The target is a DUF6894 family protein from Methylobacterium. Its binding site spans a helix, neighboring strands and loops, and mixes hydrophobic side chains with many charged ones. The binder is a nanobody with three binding loops, CDR1 to CDR3.

Target sequence: MRYYIDIEDRQRHSFDCEGIELPDLEAAKAEAIAVILDVCRDAFIGRMQDELTASVRDESGGMLFRAKLLLHKERLG

Starting nanobody: EVQLQASGGGLVQAGGSLRLSCAASRSLRTMLTVGWYRQAPGKQRELVASISKSGSTNYPDSVKGRFAISRDNAENTVYLQMNSLKPEDTAVYYCNTETYLGLTFWGQGTQVTVSS

None of these nanobodies has been made or assayed, so all structures and outcomes are computed. Residues are numbered sequentially along each chain, not by an antibody scheme. Each variant changes the nanobody and is compared with the template, the best design so far.

## Variant 1: positions 29 and 53

Q: Are Arg29 to Glu and Lys53 to Gln beneficial for engaging the target?

A: No, they are predicted to be detrimental. In the template, Arg29 (CDR1) forms a salt bridge with target Glu31, and Lys53 (CDR2) with target Asp16. Reversing one charge and removing the other probably costs both, though the variant has no reliable pose.

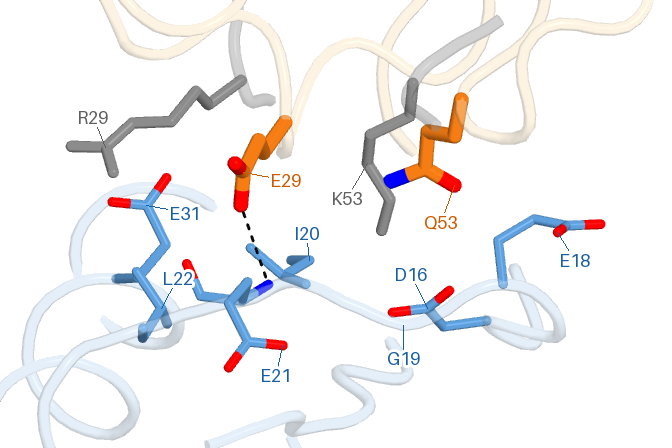
Arg29 to Glu and Lys53 to Gln (old side chains gray, new orange), with target Asp16, Glu18 and Glu31 in blue. Only one of the repeated predictions is pictured each time, with dashes for its possible hydrogen bonds; the text follows the consensus of the predictions, so the two can differ.

## Variant 2: positions 26 and 103

Q: Do Arg26 to Gln and Leu103 to Gly make a weaker or stronger partner?

A: Stronger, by prediction, and this becomes the template. In CDR1, position 26 gives up a hydrogen bond to target Asp38, while neighboring Ser27 gains one. In CDR3, position 103 stops resting on target Asp42 and Arg47. These contacts don't readily explain the gain.

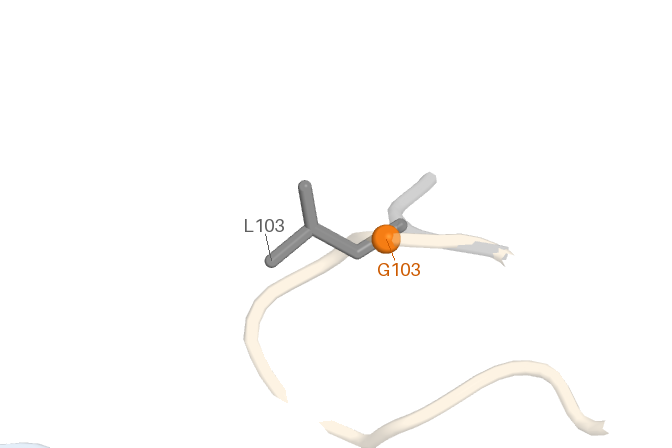
Leu103 to Gly, with the old binder laid onto the new pose.

## Variant 3: positions 54 and 101

Q: Do Ser54 to Pro and Leu101 to Val give a better binder than the template?

A: No, a far poorer one is predicted, with no dependable pose. Ser54 (CDR2) hydrogen-bonds to target Glu18, and Leu101 (CDR3) lies against target Ile7, Glu8 and Arg12. Proline lacks the hydroxyl, and valine may not reach far enough.

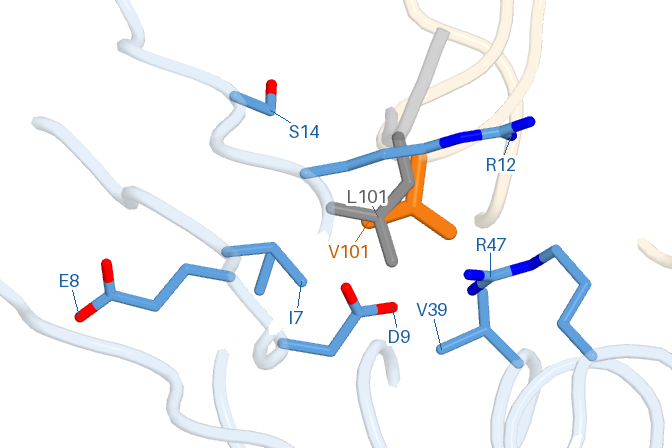
Leu101 to Val, with target Ile7, Glu8 and Arg12.

## Variant 4: positions 27 and 56

Q: Is binding worse with Ser27 to Leu and Ser56 to Ile?

A: Yes, it is modelled as worse. Ile56 (CDR2) gains packing against target Glu18, but Leu27 cannot keep serine's hydrogen bond to target Asp38. Binder Glu1 also loses its bond to target Asp42. Greasy side chains may suit these acidic neighbors poorly.

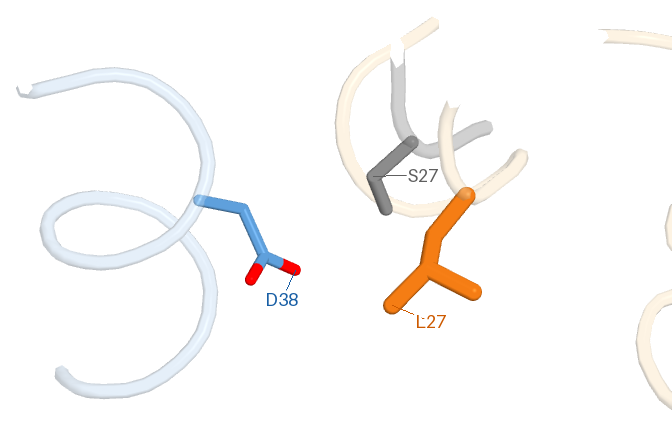
Ser27 to Leu, with target Asp38.

## Variant 5: positions 26 and 32

Q: Are Gln26 to Arg and Leu32 to Ile likely to gain or lose affinity?

A: Likely neither: predicted affinity holds, and the template stays. Arg26 turns a glancing contact with target Asp42 into a salt bridge, without evident net benefit. Position 32 (CDR1) has no lasting target contact either way.

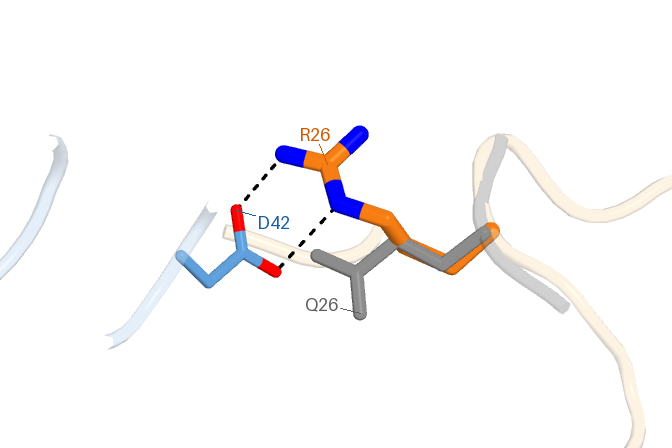
Gln26 to Arg, with target Asp42.

## Variant 6: positions 29 and 56

Q: Can Arg29 to Tyr and Ser56 to Tyr be regarded as beneficial?

A: No, they are computed to be very detrimental, and the pose is uncertain. The template's Arg29 bridges target Glu31 and Asp38 while lying on Ala34 and Val35. Tyrosine offers bulk but no charge, a plausible problem. Binder Ser56 only grazes target Glu18, so has little to lose.

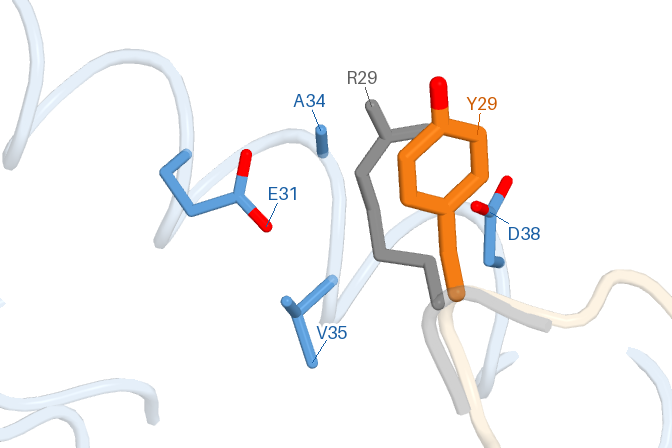
Arg29 to Tyr, laid onto the template's pose, with target Glu31, Ala34, Val35 and Asp38.

## Variant 7: positions 100 and 101

Q: Is the nanobody a weaker or stronger partner with Tyr100 to Leu and Leu101 to Tyr?

A: Weaker, the prediction suggests. Tyr100 (CDR3) covers target Ile7, Ser14 and Val35, and Leu101 also meets target Ile7. The swap yields no trustworthy pose, hinting that the ring and the branched chain are not interchangeable.

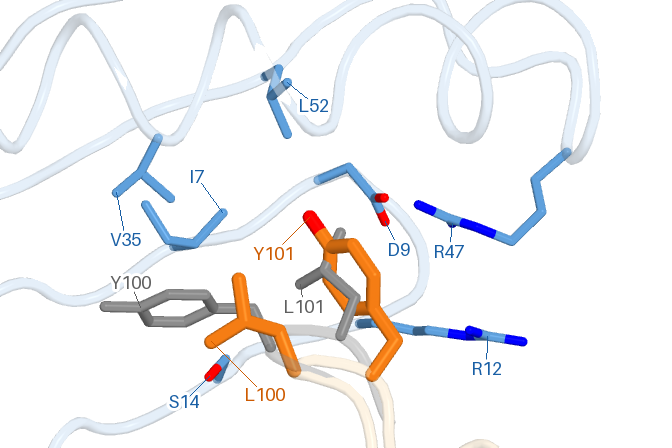
Tyr100 to Leu and Leu101 to Tyr, with target Ile7, Arg12, Ser14 and Val35.

## Variant 8: positions 53 and 56

Q: Do Lys53 to Glu and Ser56 to Asn improve on the template?

A: No, predicted binding is far poorer, and the binder cannot be placed reliably. Glu53 would put a negative charge where lysine pairs with target Asp16, so repulsion is plausible. Asn56 replaces a serine that only skims target Glu18, and its share is unknown.

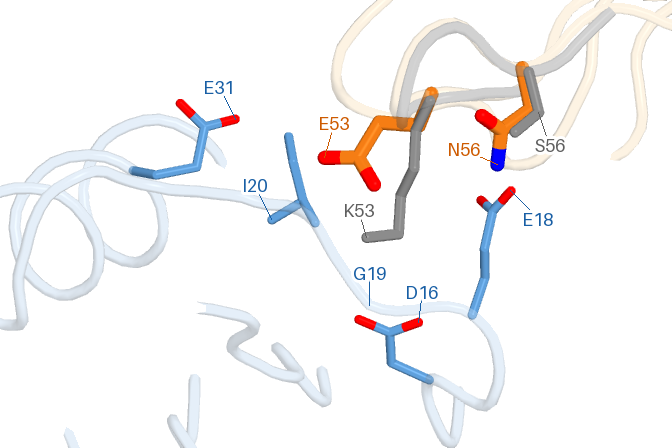
Lys53 to Glu and Ser56 to Asn, laid onto the template's pose, with target Asp16 and Glu18.

## Variant 9: positions 29 and 100

Q: Do Arg29 to Gly and Tyr100 to Ile make binding worse?

A: Yes, far worse in the prediction, with no clear pose. Glycine has no side chain to reach target Glu31 and Asp38, and isoleucine lacks the ring that covers target Ile7 and Val35. Either loss could matter.

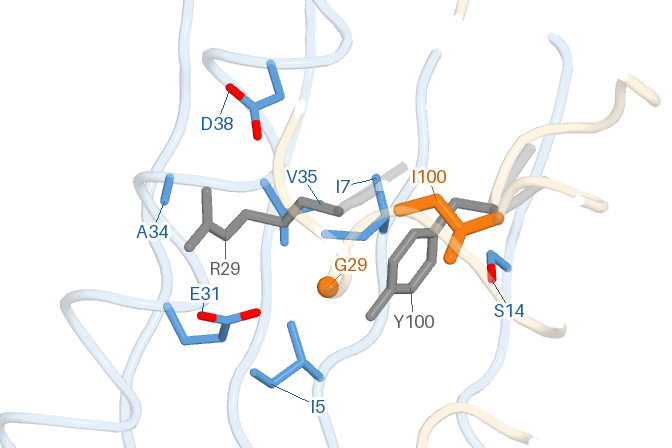
Arg29 to Gly and Tyr100 to Ile, with target Ile7, Glu31, Val35 and Asp38.

## Variant 10: positions 29 and 101

Q: Should affinity rise or fall with Arg29 to Tyr and Leu101 to Tyr?

A: It is expected to fall sharply, and the pose is unresolved. Position 29 loses the charge that pairs with the target's helix, while a ring at 101 may crowd target Ile7 and Arg12.

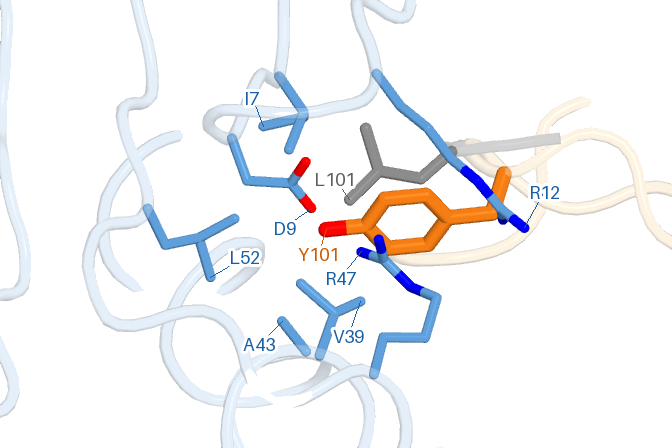
Leu101 to Tyr, with target Ile7, Asp9 and Arg12.

## Variant 11: positions 26 and 102

Q: Do Gln26 to Arg and Gly102 to Tyr benefit engagement of the target?

A: Yes, the predicted benefit is large, and this becomes the template. Gly102 (CDR3) only brushes target Arg12 and Ser14. Tyr102 hydrogen-bonds to target Asp9, nestles against Arg12, Asp42, Ala43 and Arg47, and makes a backbone hydrogen bond with Arg47, apparently filling unused space.

Binder Arg26 forms its salt bridge to target Asp42, as in variant 5, while Leu101 loses backbone bonds to target Arg12 and Ser14. Neither change is tried alone, so the gain belongs to the pair.

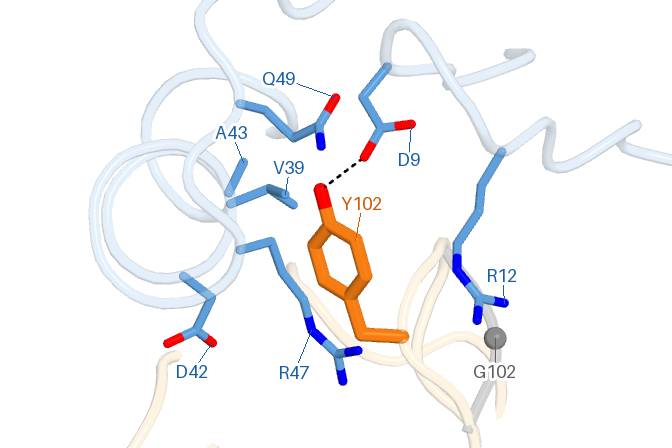
Gly102 to Tyr, with target Asp9, Arg12, Asp42, Ala43 and Arg47.

## Variant 12: positions 54 and 101

Q: Do Ser54 to Arg and Leu101 to Ile weaken or strengthen binding?

A: They weaken it greatly, as modelled. Arg54 gains a salt bridge to target Glu21 but sits near the like charge of target Arg2. Ile101 still meets target Ile7 and Asp9 but trades Glu8, Arg12 and His13 for Ser14, suggesting that side-chain shape matters.

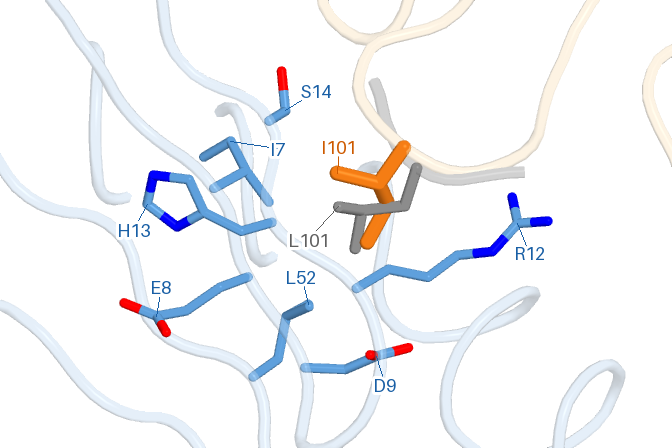
Leu101 to Ile, with target Ile7, Glu8, Arg12 and His13.

## Variant 13: positions 99 and 100

Q: Is the version with Thr99 to His and Tyr100 to Trp a better binder?

A: Yes, it is predicted to be better, and becomes the template. Thr99 (CDR3) has no stable contact, whereas His99 leans on target Val39 and hydrogen-bonds to target Asp42. Trp100 keeps target Ile7 and Val35 and reaches Ile5, so its larger ring seems to suit this hydrophobic patch. Binder Lys53 also gains bonds to target Glu18 and Gly19.

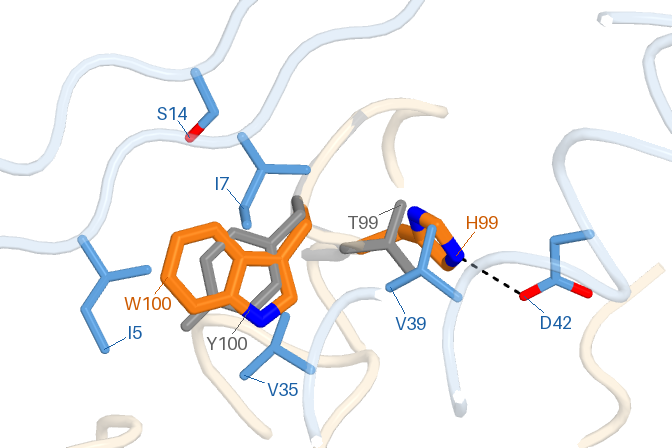
Thr99 to His and Tyr100 to Trp, with target Ile5, Ile7, Val39 and Asp42.

## Variant 14: positions 29 and 32

Q: Is the variant with Arg29 to Asn and Leu32 to Phe worse at binding?

A: Yes, it is computed to be much worse. Phe32 gains packing on target Asp16 and Glu18, but Asn29 replaces arginine's salt bridges with a hydrogen bond to target Asp38. Binder Ser27 also lets go of that aspartate. The looser hold on the helix probably outweighs the added packing.

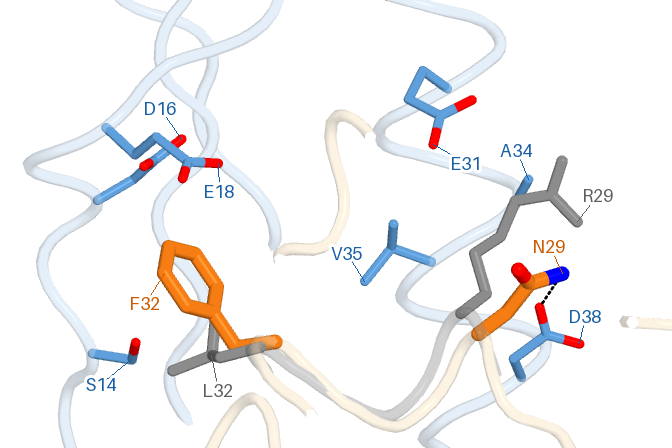
Arg29 to Asn and Leu32 to Phe, with target Asp16, Glu18, Glu31 and Asp38.

## Variant 15: positions 29 and 101

Q: Is affinity likely to be gained or lost with Arg29 to Leu and Leu101 to Ile?

A: A large loss is predicted, and the pose shifts. Leu29 touches target Ile5 and Val35 but cannot form salt bridges. Ile101 leaves target Ile7 and its neighbors for Val39, Asp42 and Ala43. The new packing apparently fails to compensate.

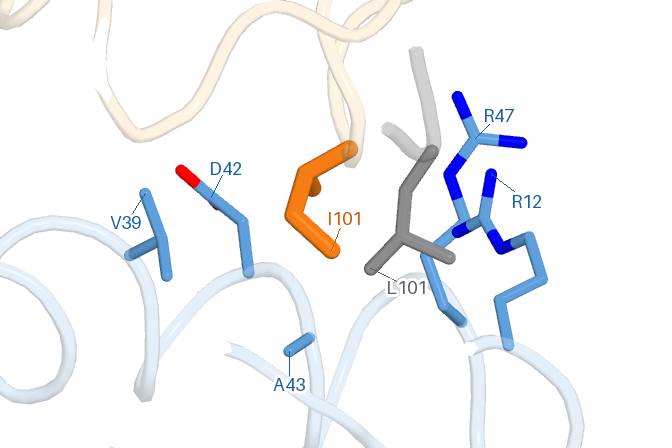
Leu101 to Ile, with the old binder laid onto the new pose beside target Val39, Asp42 and Ala43.

## Variant 16: positions 32 and 101

Q: Are Leu32 to Arg and Leu101 to Val beneficial?

A: No, they are modelled as highly detrimental, with no convincing pose. Leu32 hardly reaches target Ser14, and arginine's effect there is unclear. Valine may again be too short to span target Ile7, Arg12 and His13 as Leu101 does.

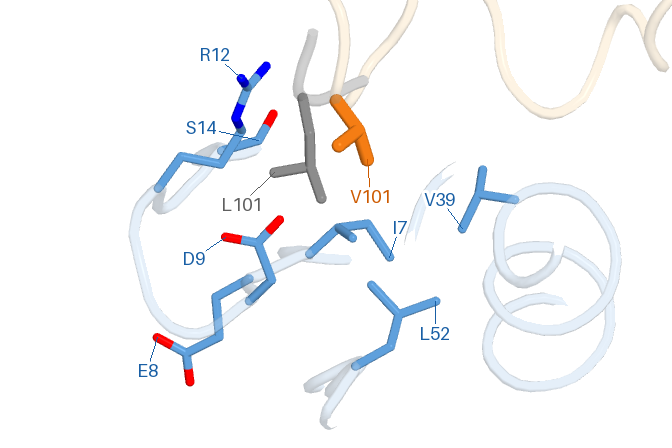
Leu101 to Val, with target Ile7, Asp9 and Arg12.

## Variant 17: positions 54 and 100

Q: Do Ser54 to Tyr and Trp100 to Tyr make a weaker or stronger partner?

A: Weaker, by prediction. Tyr54 swaps serine's hydrogen bond to target Glu18 for one to target Glu31, and Tyr100 meets target Val39 instead of Ile5. Binder Ser27 also loses target Asp38. Any of these could contribute.

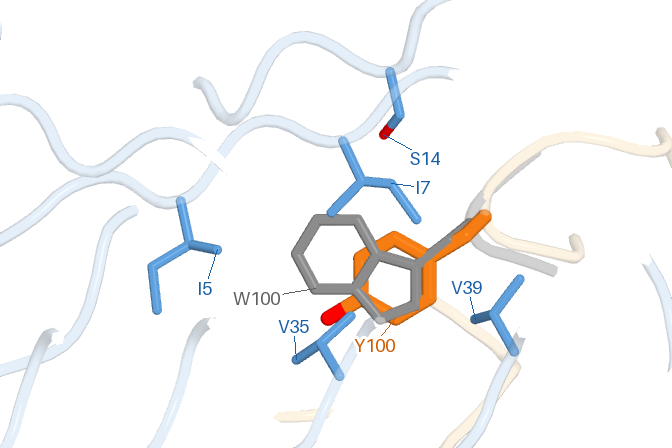
Trp100 to Tyr, with target Ile5, Ile7, Val35 and Val39.

## What the target wants

The best design overall is variant 13: EVQLQASGGGLVQAGGSLRLSCAASRSLRTMLTVGWYRQAPGKQRELVASISKSGSTNYPDSVKGRFAISRDNAENTVYLQMNSLKPEDTAVYYCNTEHWLYGTFWGQGTQVTVSS

It carries Thr99 to His, Tyr100 to Trp, Gly102 to Tyr and Leu103 to Gly, with position 26 back at arginine. Its interface is confidently modelled, and its predicted binding is far better than the start's.

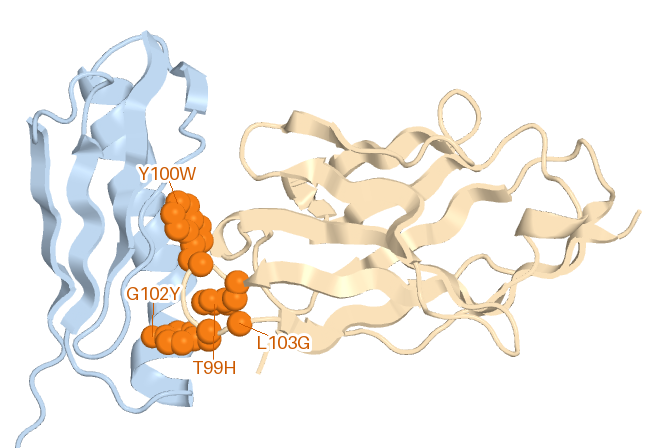
The final complex, with the target pale blue, the binder pale orange and side chains that differ from the start as orange spheres.

Because changes come in pairs, lessons about single positions are inferences. The predictions favor positive charges facing the target's acids: Arg29 against target Glu31 and Asp38, and Lys53 against target Asp16 and Glu18. Small hydrogen-bonding serines at binder positions 27 and 54 support them.

In CDR3, they favor histidine at 99 against the helix, a large aromatic at 100 over target Ile5, Ile7 and Val35, leucine at 101, and a tyrosine at 102 that both packs and hydrogen-bonds.

They disfavor removing the charges at 29 or 53, or enlarging those serines. Every variant that replaces Leu101 is also predicted to bind worse, even with a relative as close as isoleucine or valine.